Nanobody mutations at a helix and strand of a TonB C-terminal domain

The binder covers a surface where a strand, its adjoining loop and a helix lie side by side, offering backbone edges, hydrophobic patches and charged side chains. The target is a TonB C-terminal domain-containing protein from Betaproteobacteria. Structures and changes in binding alike are computational predictions, not measurements.

Target sequence: MGSPGGSVITESSASGETVDGLRGYRLAIATQARRFKRYPAQAMASGWAGSAEIRIEIDSEGRPRATTVARSSGHESLDRAALTMIEAGALRARLPESLRGKAFAVVLPVVFNLDDE

Starting nanobody: QVQLQESGGGLVQAGGSLRLSCAASGTTSGILFTGWYRQAPGKERELVAGITSGGSTEYADSVKGRFTISRDNAKNTVYLQMNSLKPEDTAVYYCAVVQIDPRNPLILNVYWGQGTQVTVSS

Computed backbone of the complex, before any changes:
């Protein structure tokens, strides 16, 4: 039987050890990504805030392949800052053993809040 | 849409030098970052050196002062000059490019080369 649409493993479709691996990898990305978070200057000056959800796809060799905006913050500059932040984290994050050999995707939120600056 | 051709790996004695090249072809507009990564057997892939479109560079602590990343925009090629090589530098070295998707600026694509082996004998 062929795969339905060539889907990748996600947290909602996975079970057992794989779910734990996806959660761990999301944390690893977030940890690496924190130092790359930059509030765009014009967004800060304009009072823009919000949350973006960023999807990253990892191939079966453990390599990031595509990073996309799954849900916009409402502001393109914040969305682009979130994209580059998560991509930088994913390029540096450790792949859990349970995900080795699997193609998968994770989604991470990035929150821009003026109180944190 | 970006093809990467890596070259310059090989076997070298400790203390020697190698220069790796990563030539990009295809649709090469919108490249934000090019990085050299390495992975030794049983170890995690790590970023060794990177260069942004604006020319800013970064290096892993283990290679600072020994390795230099540079870019020739006319040839769409990024180089990694590796001097004072140590046995610990033995790994497969991979080139990776981060590009804004030409059709959708809300997508970042990463392209990876096939890797080139660097072996440093004592």
């Amino acid at each position: 039987m062929g795969s339905p649409g060539g889907s990748v493993i996600t947290e909602s479709s996975a079970s057992g050890e794989t779910v734990d691996g996806l959660r761990g990898y999301r944390l690893a990305i977030a940890t690496q990504a924190r130092r790359f978070k930059r509030y765009p200057a014009q967004a800060m000056a304009s009072g823009w805030a919000g949350s973006a959800e960023i999807r990253i796809e990892i191939d079966s060799e453990g390599r990031p392949r595509a990073t996309t905006v799954a849900r916009s913050s409402g502001h393109e500059s914040l969305d682009r800052a979130a994209l580059t932040m998560i991509e930088a984290g994913a390029l540096r994050a450790r792949l859990p053993e349970s995900l080795r050999g699997k193609a998968f995707a994770v989604v991470l939120p990035v929150v821009f809040n003026l109180d944190d600056e | 849409q970006v093809q990467l051709q890596e070259s310059g790996g090989g076997l070298v004695q400790a203390g020697g030098s190698l220069r790796l090249s990563c030539a990009a072809s295809g649709t090469t507009s919108g490249i934000l970052f090019t990085g050299w990564y390495r992975q030794a057997p049983g170890k995690e892939r790590e970023l060794v050196a990177g260069i942004t479109s604006g020319g800013s560079t970064e290096y892993a602590d283990s290679v600072k002062g020994r390795f230099t990343i540079s870019r020739d925009n006319a040839k769409n090629t990024v180089y990694l000059q590796m001097n004072s090589l140590k046995p610990e530098d033995t790994a497969v070295y991979y080139c990776a490019v981060v590009q804004i998707d030409p059709r959708n600026p809300l997508i970042l694509n990463v392209y990876w080369g096939q890797g080139t082996q660097v072996t440093v004998s004592s």

Numbering is sequential along each chain, without an antibody scheme. The binder's CDR3 runs beside the target's Arg65–Val69 strand and against its helix, while framework and CDR2 residues meet target Arg63, Leu91, Arg92 and Arg94. Each variant mutates the best binder so far, called the template, and is compared with it.

1. L32I changes a CDR1 leucine that has no steady contact with the target. The variant ranks worse and is set aside. It cannot be placed confidently on the target, a result the contacts do not explain.

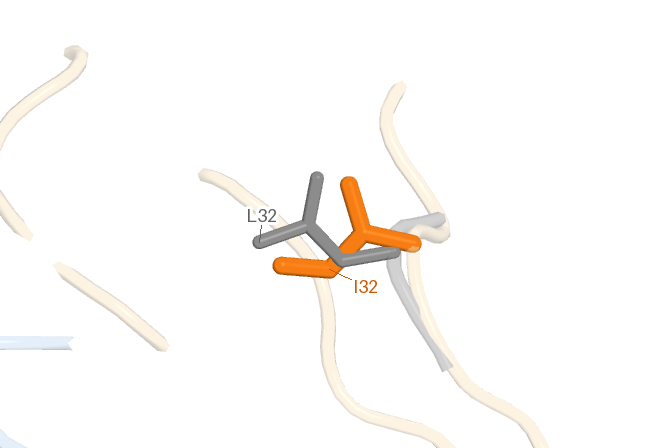
L32I is overlaid on the template's pose, with no target residue near enough to draw; close-ups show old side chains in gray, new ones in orange and target residues in blue. These views use one predicted model apiece and draw its polar contacts as dashes; a bond that most other predictions lack is treated as absent in the text.

2. V110L lengthens a CDR3 valine that rests on target Pro64 and pairs its backbone with Arg65. The predicted effect is negative, and the template stays. No reliable pose emerges; leucine may suit this strand-like stretch less than β-branched valine does.

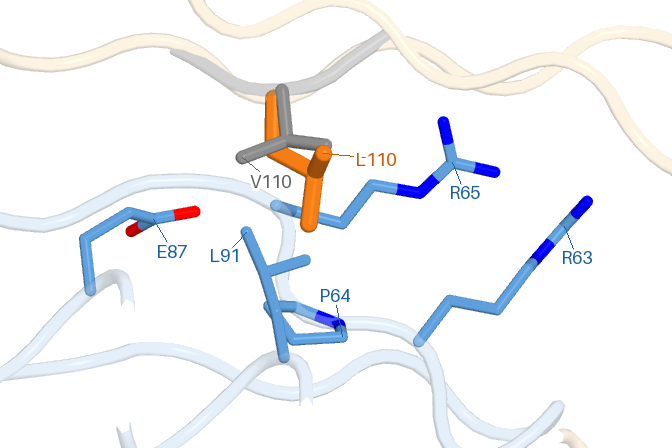
V110L is overlaid on the template's pose near target Pro64, Arg65 and Glu87.

3. P105L, L106T and I107L alter consecutive CDR3 residues: the proline grazes target Arg80 and Leu83, the leucine contacts Val69, and the isoleucine lies on Thr68. This variant ranks far worse and is discarded. Its placement is uncertain, and no single mutation can be blamed.

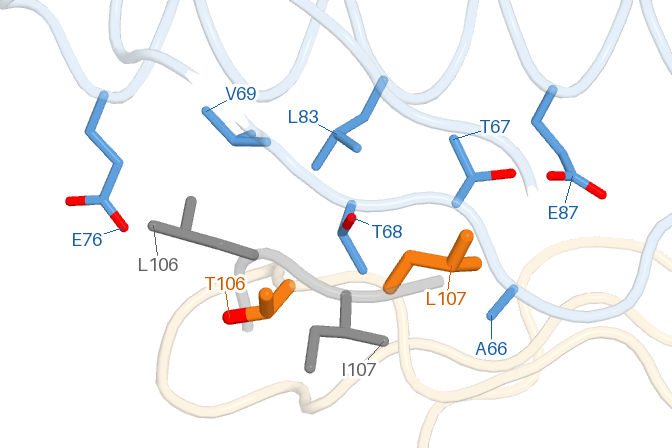
L106T and I107L are overlaid on the template's pose beside target Thr68 and Val69.

4. L108V shortens a CDR3 leucine that pairs its backbone with target Thr67 and nestles against Leu83, Thr84 and Glu87. The ranking is essentially unchanged, so leucine stays. Valine keeps these contacts except Thr84, and binder Val110 now touches Glu87, perhaps compensating.

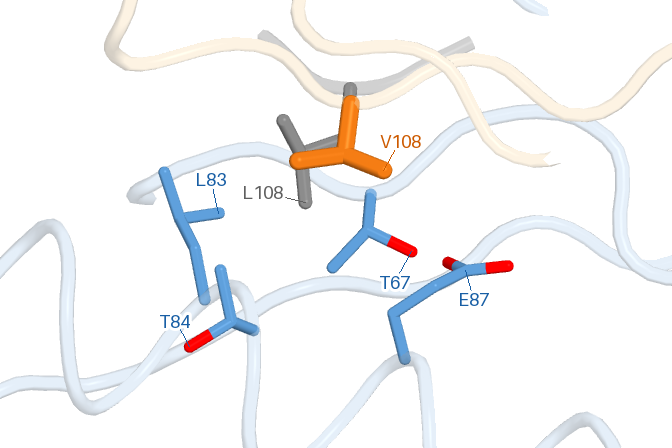
L108V is shown with target Thr67, Leu83, Thr84 and Glu87.

5. E58R reverses a CDR2 charge that forms a salt bridge with target Arg92, while L106V and L108W replace the leucines on Val69 and the helix. The predicted effect is strongly negative, and none is kept. The pose is unresolved. Repulsion between arginines and crowding by tryptophan are both plausible causes.

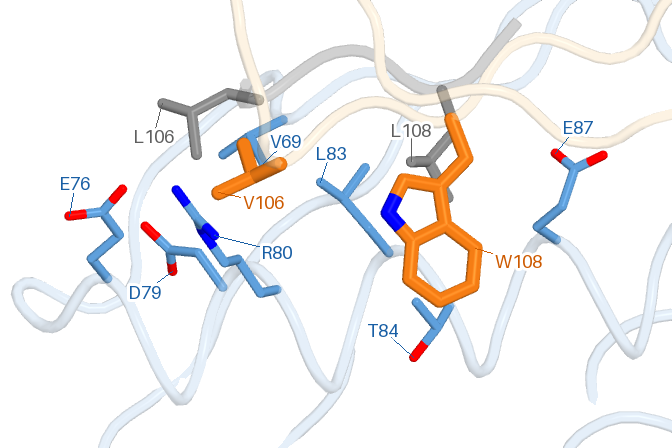
L108W and L106V are overlaid on the template's pose near target Val69, Leu83 and Glu87.

6. L106F enlarges the side chain on target Val69, and L108T puts a small polar residue where leucine meets Leu83, Thr84 and Glu87. Ranking far better, this variant becomes the template. Phe106 adds backbone pairing with target Val69 and reaches Glu76 and Asp79; Thr108 loses Thr84 but hydrogen-bonds to Glu87. The ring's wider coverage may help, although this comparison cannot separate the mutations.

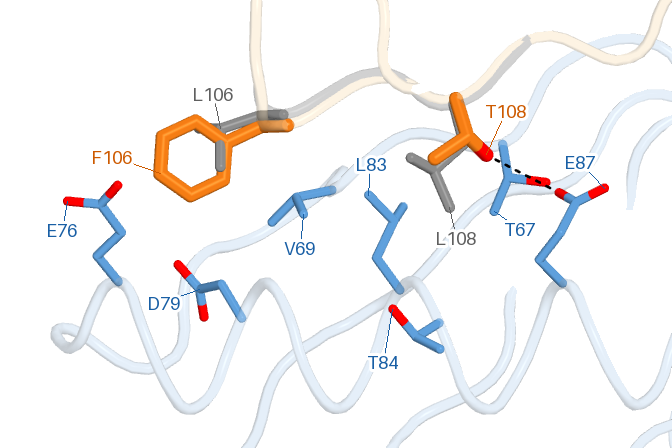
L106F and L108T are shown with target Val69, Glu76, Asp79, Leu83 and Glu87.

7. V98N and I107H introduce polar side chains where CDR3 has hydrophobic ones against target Glu87 and Thr68. The pair ranks far worse and is dropped. Yet Asn98 hydrogen-bonds to Glu87 and touches Leu91, His107 still contacts Thr68, and binder Phe33 gains target Arg92. The contacts do not explain the loss, though burying polar groups may be costly.

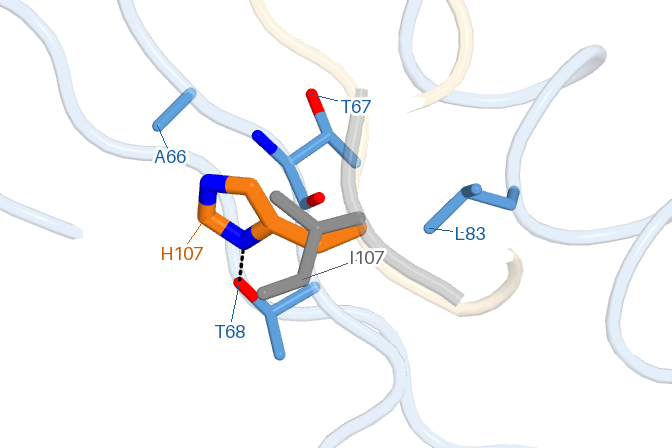
I107H is shown beside target Ala66, Thr67 and Thr68.

8. T108L restores leucine in place of the threonine that touches target Leu83 and hydrogen-bonds to Glu87. The predicted effect is positive, making this the template. Leucine again spans Leu83, Thr84 and Glu87, suggesting that covering the helix is worth more than that hydrogen bond. Only L106F now differs from the start, so it accounts for the gain in variant 6.

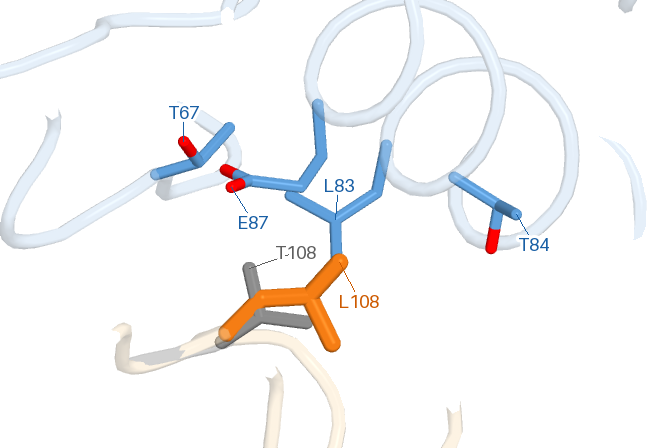
T108L is shown against target Leu83, Thr84 and Glu87.

9. L32I, at the CDR1 position without steady contacts, is combined with F106V, which removes the ring lying across target Val69, Glu76, Asp79 and Arg80. The combination ranks worse and is not retained. Ile32 makes no steady contact either, and Val106 keeps only its packing and backbone pairing with Val69. Lost coverage could contribute, but L32I is already unfavorable alone.

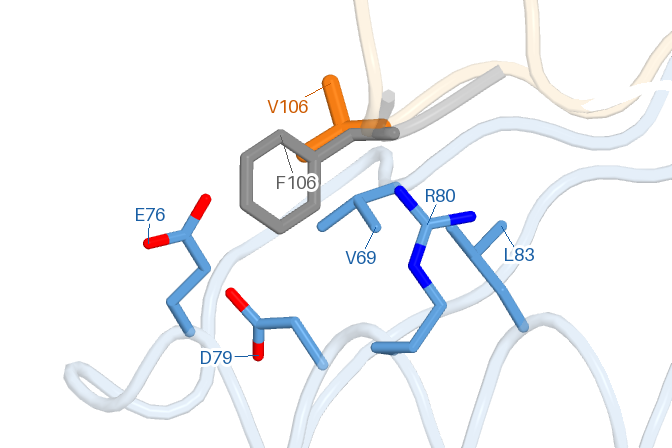
F106V is shown with target Val69, Glu76, Asp79 and Arg80.

10. F33L removes a CDR1 aromatic ring that sits against target Leu91. The predicted effect is strongly negative, so phenylalanine remains. No dependable pose is found, which suggests that a broad ring is needed to cover this hydrophobic spot or support the neighboring loop.

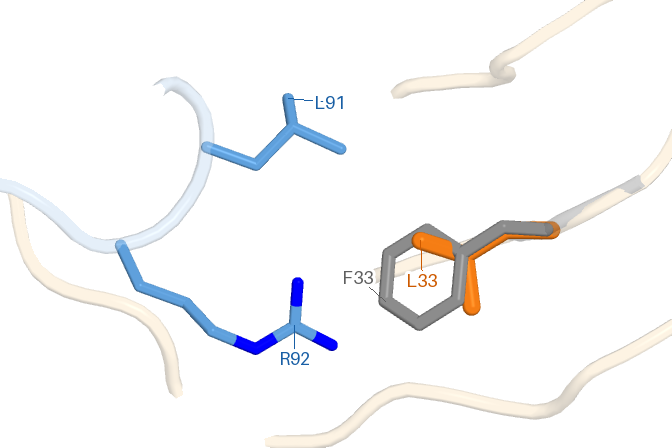
F33L is overlaid on the template's pose near target Leu91 and Arg92.

11. F106Y adds a hydroxyl to the ring over target Val69, Glu76, Asp79 and Arg80, and V110T adds polarity where valine meets Pro64 and Arg65. The predicted effect is about neutral, and the template stands. Tyr106 loses Arg80, while Thr110 trades Pro64 for a hydrogen bond to Glu87. Binder Tyr37 gains target Leu91, and binder Glu44 loses a salt bridge to target Arg100. These small exchanges may balance.

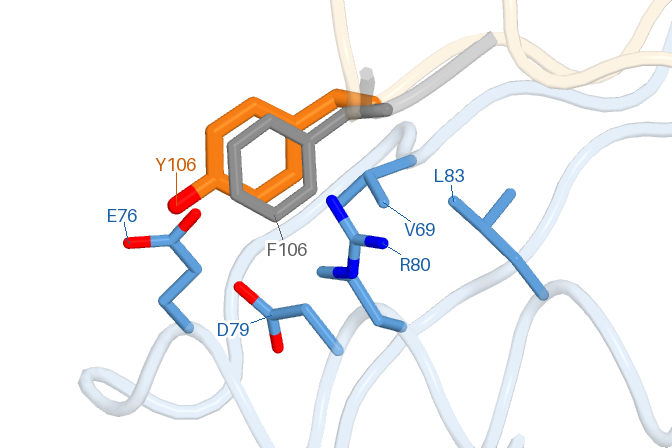
F106Y is shown with target Val69, Glu76, Asp79 and Arg80.

12. F33W enlarges the ring on target Leu91, F106V removes the one spanning Val69 to Arg80, and I107T replaces the isoleucine on Thr68. This variant ranks better, and all three carry forward. Trp33 keeps Leu91, Val106 holds only Val69, and Thr107 hydrogen-bonds to Thr68. Binder Ile100 now packs against target Arg80, which also hydrogen-bonds to the backbone of binder Pro105. The loop may settle more closely, but the credit cannot be divided.

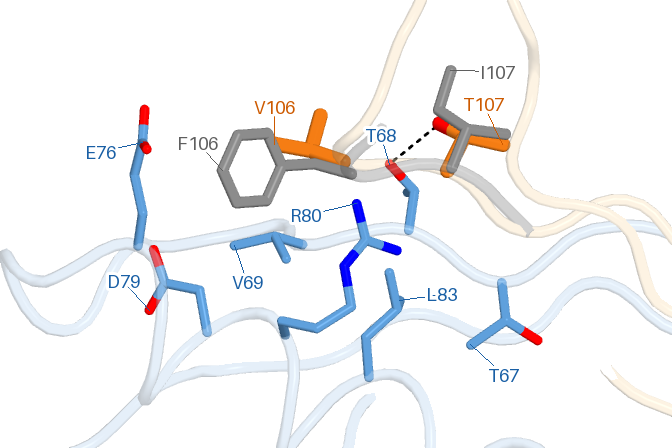
F106V and I107T are shown with target Thr68, Val69 and Arg80.

13. V98Y, I100P and L108I change the CDR3 residues facing the target helix, at Glu87 and Leu91, at Arg80, and at Leu83, Thr84 and Glu87, respectively. The result ranks far worse, leaving the template in place. Its pose is unreliable. Tyrosine may be too bulky here, though it is not tested alone.

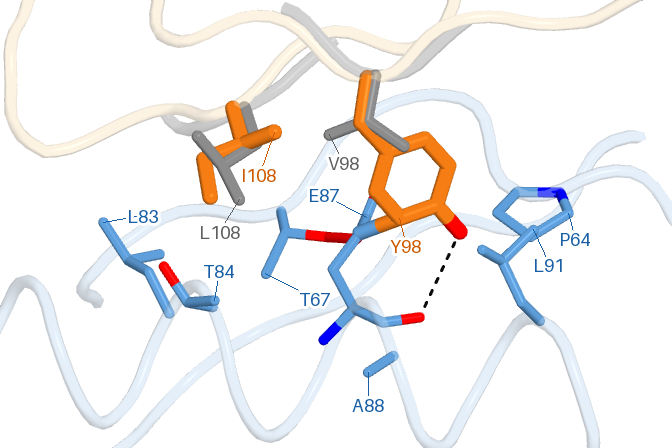
L108I and V98Y are shown on the template's pose near target Leu83, Glu87 and Leu91.

14. V110G removes the side chain lying on target Pro64 and Arg65, where the backbones also pair. The predicted effect is strongly negative, and valine stays. The binder adopts a different pose, with Gly110 pairing with the backbone of target Asn113 and Asp115. Flexible glycine probably fails to hold the original strand arrangement.

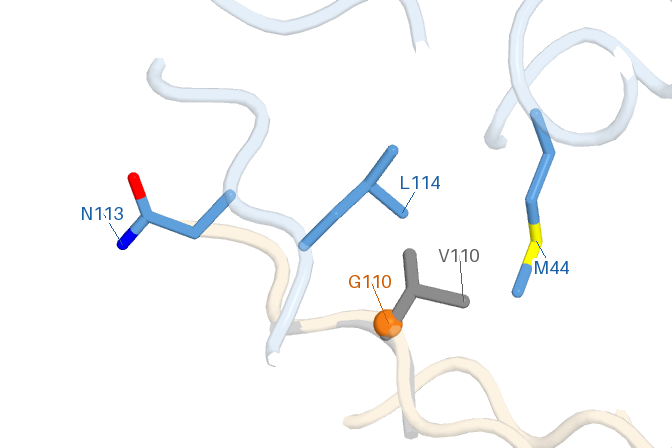
V110G is shown with the template laid onto the new pose, near target Met44, Asn113 and Leu114.

15. I100P and P105N replace CDR3 residues contacting target Arg80, and N109S shortens one that only brushes Arg65 and Ala66. The variant ranks about level and is not adopted. Pro100 has no steady contact, Asn105 hydrogen-bonds to target Glu76 instead, and Ser109 remains peripheral. Binder Trp112 gains target Arg65, while binder Leu108 loses Thr84. The Arg80 contacts therefore seem replaceable.

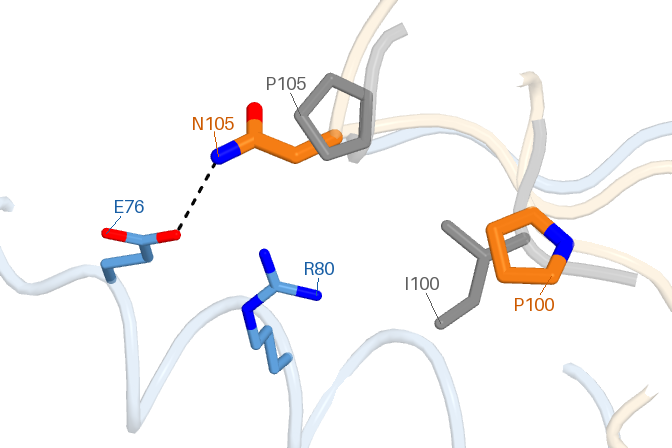
P105N and I100P are shown with target Glu76 and Arg80.

16. V110Q puts a longer, polar side chain in place of the valine on target Pro64 and Arg65. It ranks worse and is set aside. Glutamine keeps Pro64 and the backbone pairing and hydrogen-bonds to Glu87, but no longer packs against Arg65, and binder Ile100 loses target Arg80. As with leucine and glycine, the absence of β-branching may matter.

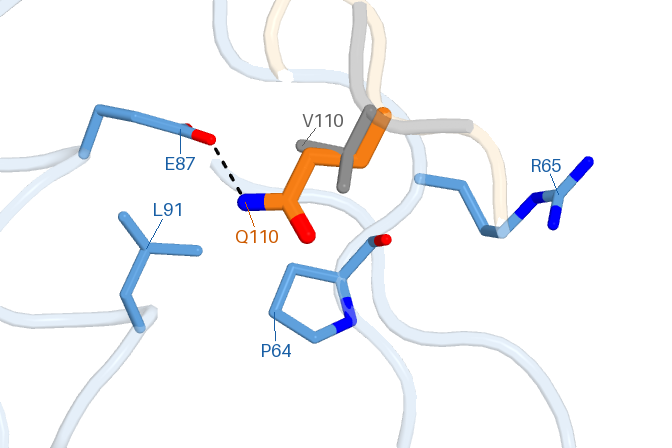
V110Q is shown with target Pro64, Arg65, Glu87 and Leu91.

The best design is variant 12, which differs from the start by F33W, L106V and I107T. It ranks far better than the starting nanobody, and its interface is predicted with confidence.

Final nanobody: QVQLQESGGGLVQAGGSLRLSCAASGTTSGILWTGWYRQAPGKERELVAGITSGGSTEYADSVKGRFTISRDNAKNTVYLQMNSLKPEDTAVYYCAVVQIDPRNPVTLNVYWGQGTQVTVSS

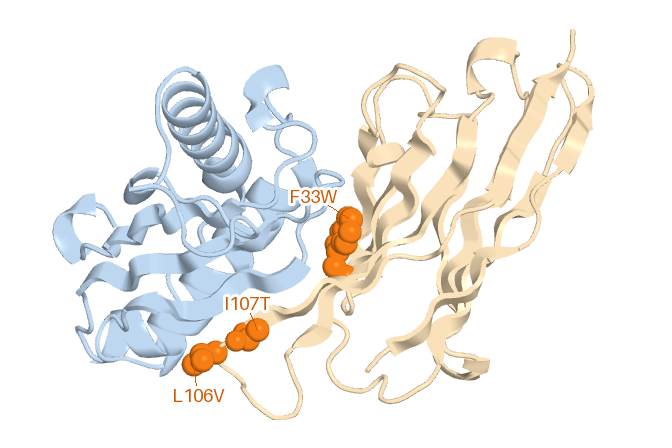
The final complex shows the target in pale blue, the binder in pale orange and side chains that differ from the start as orange spheres.

The predictions favor a CDR3 whose positions 106, 108 and 110 pair their backbones with target Val69, Thr67 and Arg65. Binder position 110 prefers a small β-branched side chain, and 108 a medium hydrophobic one against the helix, where leucine beats threonine and valine is tolerated. Phenylalanine improves on leucine at 106, although valine serves alongside Trp33 and Thr107, the latter hydrogen-bonding to target Thr68. Target Leu91 is best covered by an aromatic at binder position 33, with Val98 nearby. Binder Glu44 and Glu58 complement target Arg94 and Arg92, though neither is tested alone.

The predictions disfavor isoleucine at binder position 32, leucine at 33, and glycine, leucine or glutamine at 110. Evidence against Arg58, Trp108 and replacements for Val98 comes only from combined mutations. A new hydrogen bond to target Glu87 appears a poor exchange for well-fitted hydrophobic packing.